Variants of a minibinder against a DUF6985 domain-containing protein

The target was a DUF6985 domain-containing protein from Pasteurellaceae.

Target sequence: MNESDLIFNYGWRKPINILFNNKQIEIELVFEAYKGENVNEKQKSAYQQFIDHQDKYSQTVKKLLADYKNKYQIVDASIDIKTLLINQNGSFGLLCDCAWDIENGIAIVLSPEEKIVIQDEFL

Starting binder sequence: MTRVERGKAGLLRLAREDPKLAFEVANTIKSVGVPGKTERENEELRKFGLKQAYRLQRRARIEAKANQ

Backbone model:
Amino acid sequence: MNESDLIFNYGWRKPINILFNNKQIEIELVFEAYKGENVNEKQKSAYQQFIDHQDKYSQTVKKLLADYKNKYQIVDASIDIKTLLINQNGSFGLLCDCAWDIENGIAIVLSPEEKIVIQDEFL
Amino acid sequence: MTRVERGKAGLLRLAREDPKLAFEVANTIKSVGVPGKTERENEELRKFGLKQAYRLQRRARIEAKANQ
Repeated sequence: MNESDLIFNYGWRKPINILFNNKQIEIELVFEAYKGENVNEKQKSAYQQFIDHQDKYSQTVKKLLADYKNKYQIVDASIDIKTLLINQNGSFGLLCDCAWDIENGIAIVLSPEEKIVIQDEFL
Repeated sequence: MTRVERGKAGLLRLAREDPKLAFEVANTIKSVGVPGKTERENEELRKFGLKQAYRLQRRARIEAKANQ
């Protein structure tokens, strides 16, 4: 991964393209970091794990959303994936806007656990 | 009101409508801490500030879409 493209704005950030449902979408990659901190090795490993297994994680997202829709009886389960957030401990997930909870949003957590929570619970 | 609740109220008041300021507060708490607070209290305040920052970003995105 080319670190020279990262811009610090309360985390190291850059746009990336990911493949989701056979469509390329642009999202923001964010490495959690505070002023004076660099991207660490756990975060680099986590990023590479996500990139190398995008097809697997796309299927995980589909399954988690289907289960979540059924569990909470959500009529319109549409989401808008905005951010791949990689925490300093190497955990990662997708921050999404969602139709049923625009105030809180969701996080689709992919590592180390696979679950959907409101964004506050992942952050 | 507990010390943590007062700290959260102050952070919310300070960062109510500006995600950059909410991120800045969380960053300051991580690097310097809040005088007179324990490490656990500082962590709770930092997390609260971070959550507020992301909430404000979501709100701004939704508002921008509604105005198009």

Every structure and binding outcome described here was computed rather than measured.

1. K30Q and R61L together greatly weakened predicted binding relative to the starting design, which remained the baseline. Binder Lys30, in helix 2, had rested against target Tyr34. Binder Arg61, in helix 3, had formed a salt bridge with target Asp97 while lying against the like-charged target Lys82. Leucine cannot make that salt bridge, a plausible cost, but the variant could not be placed reliably on the target, and neither edit could be blamed individually.

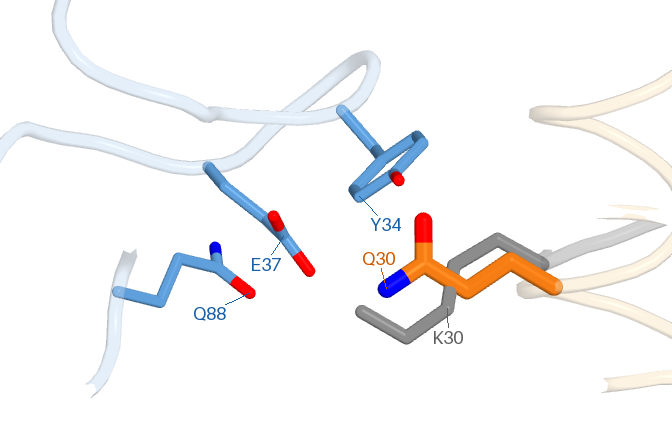
K30Q is laid onto the earlier design's pose, with the old side chain gray, the new one orange, and target Tyr34, Glu37 and Gln88 blue. These views use one predicted model apiece and draw its polar contacts as dashes; the text counts only contacts that most of the models share.

2. The predicted effect of N27K on binding, judged against the baseline, was a reduction. Binder Asn27, in helix 2, had touched target loop residues Tyr10, Tyr34 and Lys35 and hydrogen-bonded to the Lys35 backbone. The lysine engaged only Tyr10, through packing and a backbone hydrogen bond. Binder Phe23 also left Tyr10, and binder Arg46 lost its hydrogen bond to Tyr34. In this background, the exchange seemed to cost more than it returned.

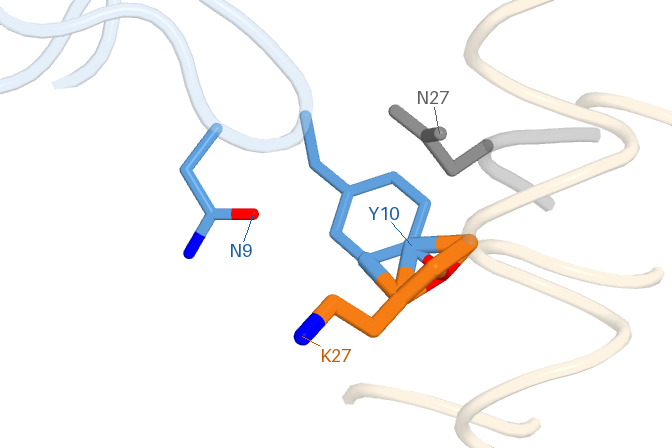
N27K is shown near target Asn9 and Tyr10, with the old binder laid onto the new pose.

3. R59A probably left the binder holding the target less tightly, according to the prediction. Binder Arg59, in helix 3, had formed a salt bridge with Glu103 in a target loop, whereas alanine made no lasting contact. Losing that charge pair was the simplest explanation.

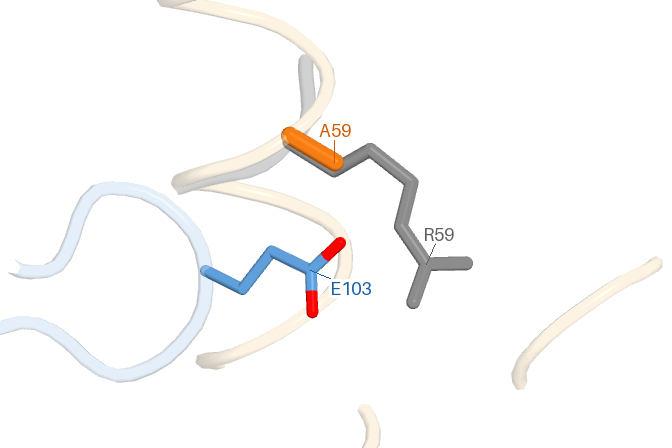
R59A is shown with target Glu103.

4. With R58E, the modelled binder may well have bound less avidly. Binder Arg58, in helix 3, had hydrogen-bonded to target Gln119 and to the backbone of target Glu103 and Asn104, while lying against Asn104 and Gln119. The variant gave no dependable pose, so its contacts were unknown. A charged glutamate cannot donate hydrogen bonds as arginine does, and it would likely be unwelcome beside acidic Glu103.

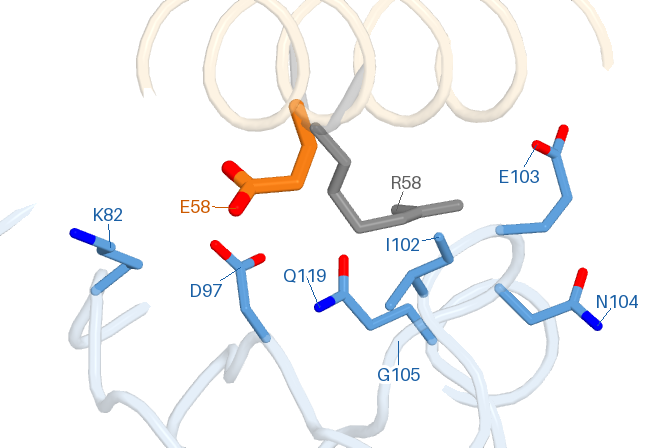
R58E is laid onto the earlier design's pose among target residues including Asp97, Glu103, Asn104 and Gln119.

5. Computed affinity following K51G and R55K, both in helix 3, turned out lower. Binder Lys51 had lain across target Asp120 and Leu123, which glycine only grazed. Binder Arg55 had formed salt bridges with target Glu103 and Asp120, and hydrogen bonds to target Asn104 and the Glu103 backbone. Lysine at 55 kept the charge but engaged only Glu103, and binder Arg58 stopped packing against target Gln119. Lost packing, a thinner polar network, or both could have been responsible.

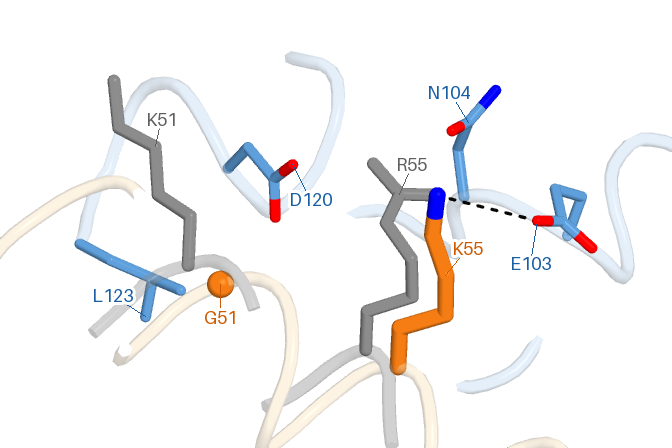
R55K and K51G are shown with target Glu103, Asn104, Asp120 and Leu123.

6. In a word, the prediction for R55F with I62L was worse. Phenylalanine at binder position 55 found no stable partner in place of the arginine's polar network. Farther along helix 3, binder Ile62 had packed against target Ile102, while leucine merely brushed it and target Asp97. The binder shifted, gaining contacts with target Phe8, Tyr10 and Glu32 but losing others, including the hydrogen bond from binder Arg58 to the target Asn104 backbone. The share owed to each edit remained unresolved.

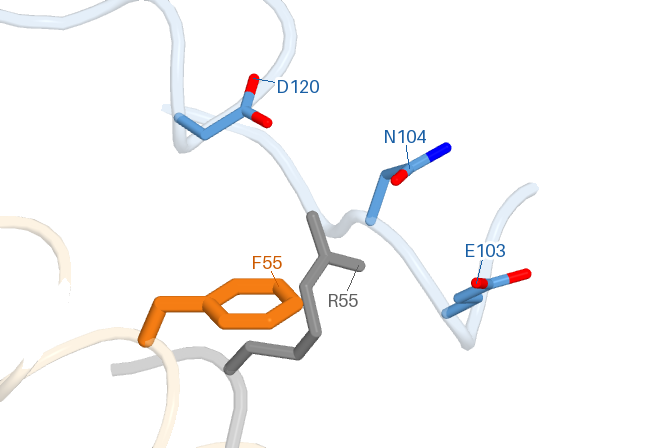
R55F is shown with target Glu103, Asn104 and Asp120.

7. R55E weakened predicted binding. It removed the salt bridges of binder Arg55 and set a negative charge close to target Asp120. The pose moved, bringing binder Leu50 onto target Glu32 and binder Ala53 onto target Tyr10, while binder Asn27, Arg46 and Arg58 lost interactions. This lone edit showed that position 55 mattered in itself, presumably because it faced an acidic patch.

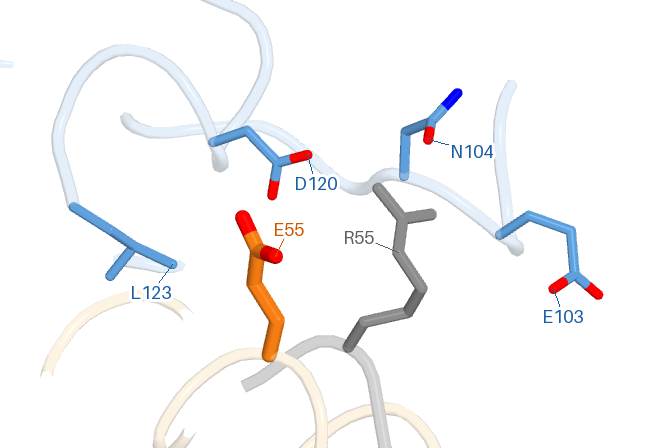
R55E is shown with target Glu103, Asn104, Asp120 and Leu123.

8. Judged against the baseline, the effect of R58H with I62M was a large reduction in computed binding. No trustworthy pose emerged. Histidine is shorter than arginine and mostly uncharged, so it may have failed to reach the backbone of target Glu103 and Asn104. Methionine might also have fitted target Ile102 poorly, but the pairing prevented a verdict on either edit.

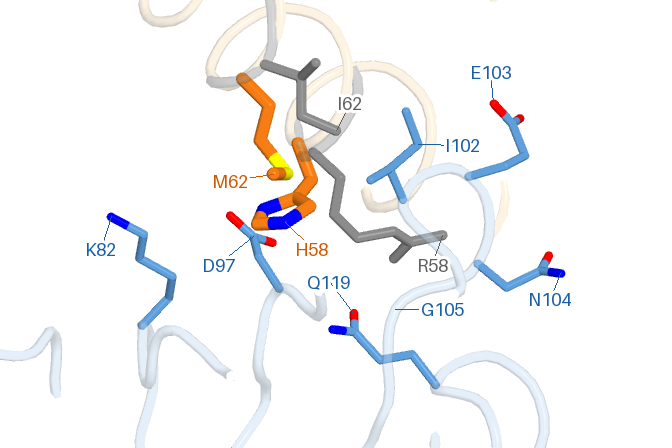
R58H and I62M are laid onto the earlier design's pose among target residues including Ile102, Glu103, Asn104 and Gln119.

9. R55N probably left the modelled binder gripping the target less tightly. Asparagine hydrogen-bonded to target Asp120 but gave up the arginine's links to target Glu103 and Asn104. The binder shifted again: its Phe23 met target Phe8 and its Leu50 met target Glu32 and Tyr34, while its Lys51 left Asp120. Since a neutral residue also fell short, repulsion was apparently not the whole story at position 55, and arginine's charge and reach likely counted.

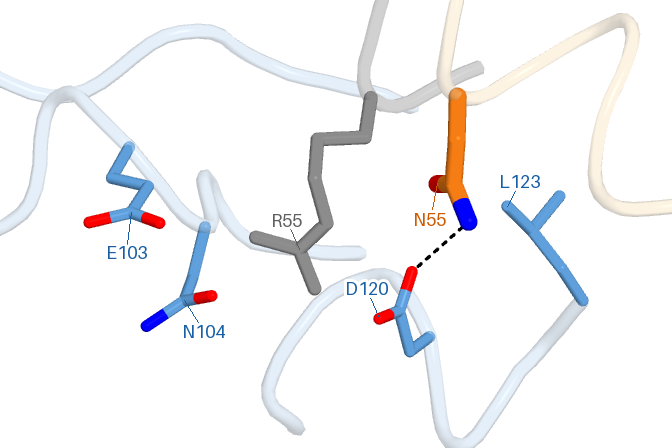
R55N is shown with target Glu103, Asn104, Asp120 and Leu123.

10. With K51G and R55V, the binder was predicted to bind far less avidly. Its position on the target was too uncertain to assign contacts. Round 5 had carried the same glycine with a smaller loss, so valine was poorer than lysine at binder position 55 in that background. A likely reason was that lysine could still pair with target Glu103, which a short nonpolar side chain could not.

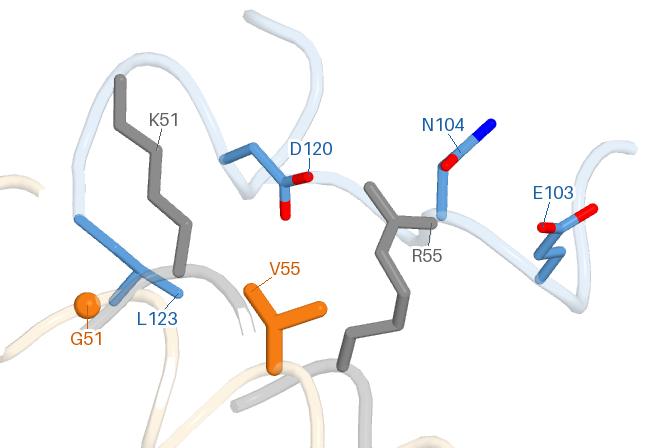
R55V and K51G are shown with target Glu103, Asn104, Asp120 and Leu123.

11. Predicted affinity following K51H turned out essentially unchanged. Histidine preserved the lysine's packing against target Asp120 and Leu123 and added a hydrogen bond to the Asp120 backbone. Binder Lys20 also gained a backbone hydrogen bond with target Tyr10. A full positive charge therefore seemed dispensable at binder position 51 when the packing was kept. The edit was not carried forward.

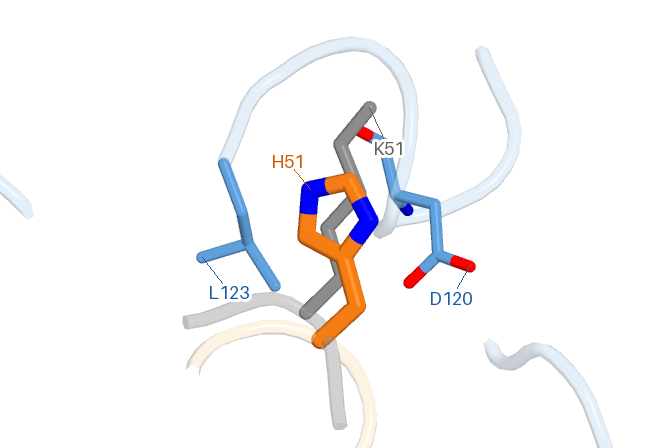
K51H is shown with target Asp120 and Leu123.

12. Summed up briefly, the prediction for K30F was far better. Binder Lys30 had touched only target Tyr34, whereas phenylalanine spread across target Glu32, Ala33 and Tyr34. Neighbouring binder Ser31 came against target Tyr10 and hydrogen-bonded to the target Lys35 backbone, partly through its own backbone. Binder Phe23 left Tyr10, and binder Arg46 lost its hydrogen bond to Tyr34. The flat ring probably covered this surface better than a flexible, charged chain and seated helix 2 closer to the loop. This variant became the baseline.

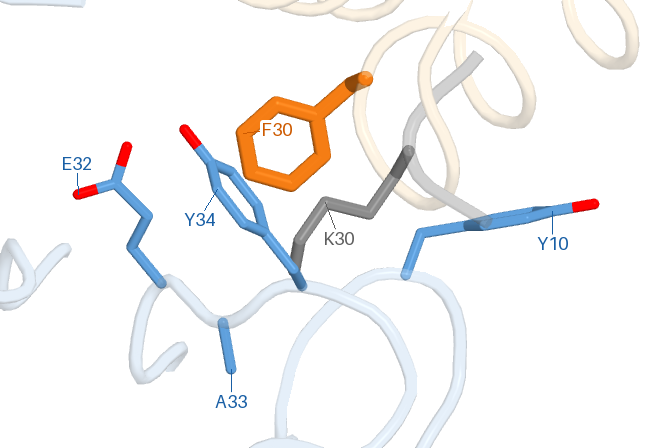
K30F is shown with target Tyr10, Glu32, Ala33 and Tyr34, with the old binder laid onto the new pose.

13. S31E sharply weakened predicted binding relative to the new baseline. Glutamate formed a salt bridge with target Lys35, but the serine's hydrogen bonds to that residue's backbone and its contact with target Tyr10 disappeared. Binder Phe30 came off target Glu32 and binder Val32 came off Lys35. New contacts, such as a hydrogen bond from binder Glu43 to target Tyr34, did not compensate. The larger side chain seemed to prevent the close approach that serine allowed.

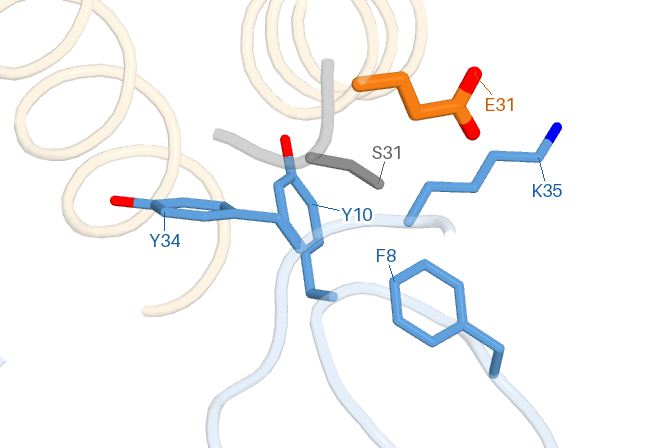
S31E is shown with target Phe8, Tyr10, Tyr34 and Lys35.

14. The computed effect of V32E on binding, judged against the baseline, was neutral. Binder Val32, in helix 2, had leaned on target Lys35, and glutamate kept that contact while adding a salt bridge. The cost of stripping water from the charges may have cancelled their attraction. Valine was retained.

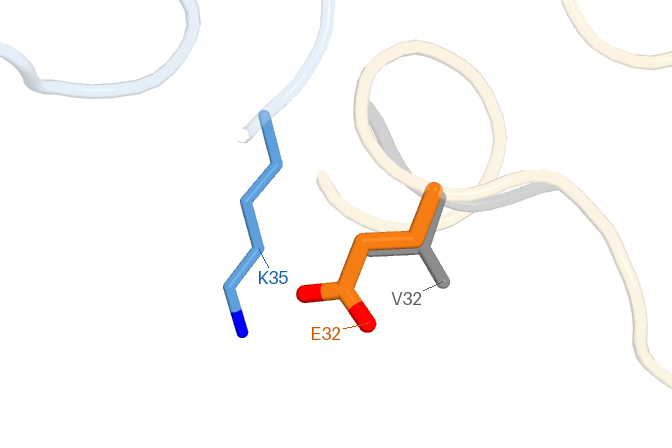
V32E is shown with target Lys35.

15. By the prediction, K47R probably left the binder bound about as tightly as before. Lysine and arginine at this helix 3 position each formed a salt bridge with target Glu32, suggesting that either positive side chain served. The baseline kept its lysine.

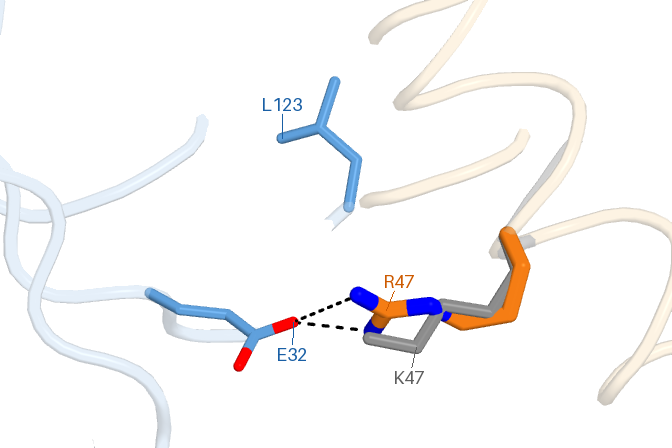
K47R is shown with target Glu32 and Leu123.

16. With V32I, the modelled binder may well have bound just as before. Isoleucine rested against target Lys35 as valine had, and its extra carbon found no new partner. Together with round 14, this suggested that binder position 32 was tolerant. The edit was not kept.

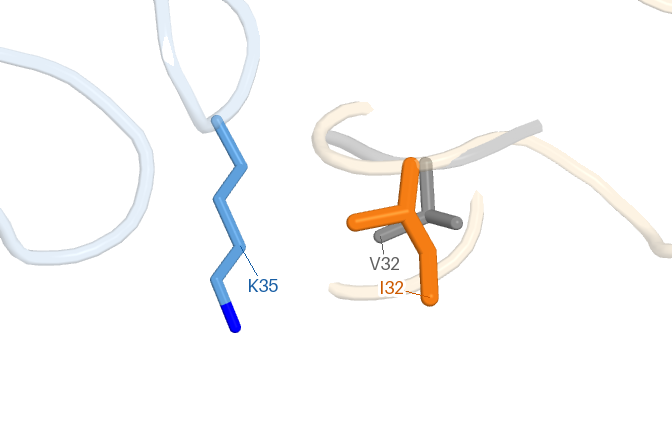
V32I is shown with target Lys35.

17. Predicted affinity following N27K and I62A turned out higher. In this baseline, binder Asn27 had touched only target Tyr10, and lysine kept that contact while hydrogen-bonding to target Asn9. Binder Ala62 still reached target Ile102. Binder Phe23 and Phe30 settled against Tyr10, and binder Ser31 moved from Tyr10 to target Phe8. Meanwhile, binder Glu24 lost its hydrogen bond to Tyr10 and Phe30 left target Glu32. N27K had been unfavourable in round 2, perhaps because asparagine then had contacts with target Tyr34 and Lys35 to lose. However, neither edit was tested alone in this background, so neither could take the credit. Both were carried into the baseline.

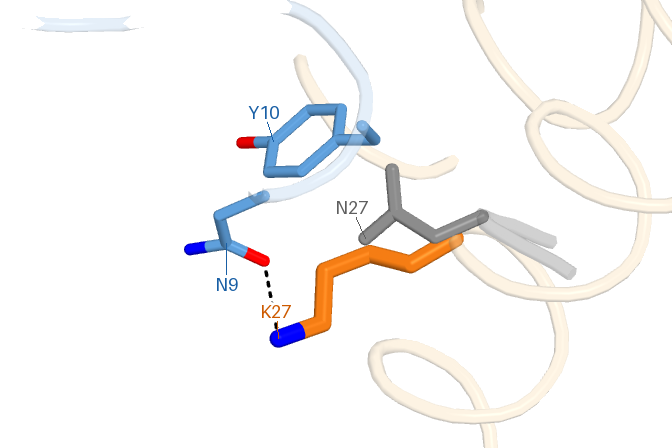
N27K is shown with target Asn9 and Tyr10.

18. In a word, the prediction for F23N was neutral. Binder Phe23, in helix 2, had lain against target Tyr10, while asparagine made no persistent contact. Binder Lys27 also lost its hydrogen bond to target Asn9, and binder Ala53 left Tyr10. The contacts did not explain why these losses were tolerated. The baseline stayed as it was.

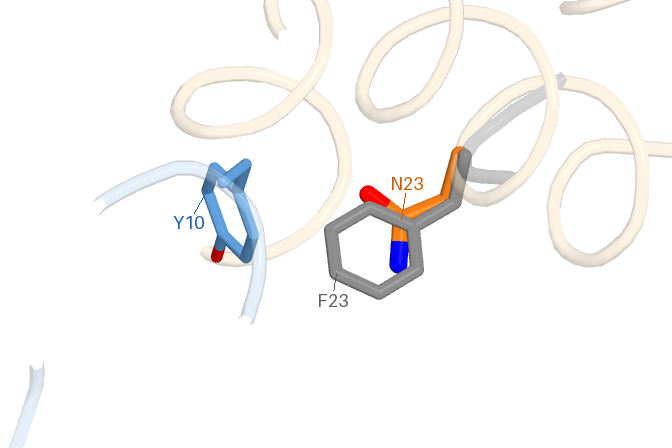
F23N is shown with target Tyr10.

The best design overall was the round 17 variant, carrying N27K, K30F and I62A. It was predicted to bind far better than the starting design, and its interface was modelled with confidence.

Final binder sequence: MTRVERGKAGLLRLAREDPKLAFEVAKTIFSVGVPGKTERENEELRKFGLKQAYRLQRRARAEAKANQ

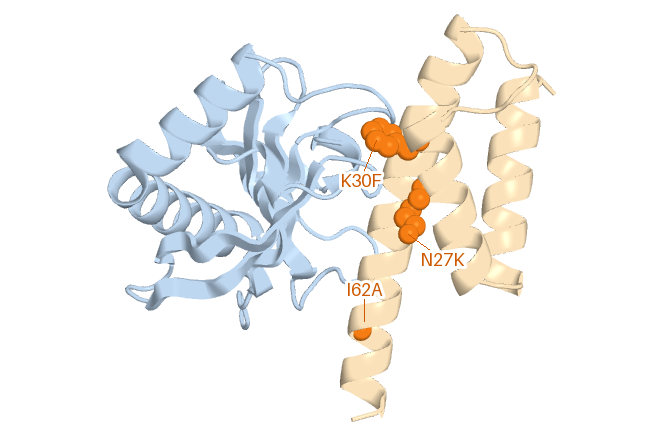
The whole final complex is shown with the target pale blue, the binder pale orange, and the side chains changed by N27K, K30F and I62A as orange spheres.

On binder helix 3, the predictions favoured arginines facing the target's acidic surface. Binder Arg55 spanned target Glu103 and Asp120, binder Arg58 held target Gln119 and the backbone of Glu103 and Asn104, and binder Arg59 paired with Glu103. Lone edits at each of these positions lowered predicted binding. Binder Arg61 paired with target Asp97, although its importance was never tested separately. Binder Leu50 and Tyr54, never edited, lay against target Tyr10 and Leu123 in the final model.

On binder helix 2, the predictions favoured phenylalanine at 30, against target Tyr10, Ala33 and Tyr34, beside a small serine at 31 that could meet the target Lys35 backbone. Lysine at 27 was favoured only in the company of binder Phe30 and Ala62. Several binder positions had some latitude: 23 accepted asparagine, 32 glutamate or isoleucine, 47 arginine and 51 histidine.

The predictions argued against glutamate at binder positions 31, 55 and 58, and against shorter or uncharged replacements for the arginines around target Glu103. They also gave no reason to pursue a salt bridge to target Lys35, least of all at the expense of backbone hydrogen bonds and close packing.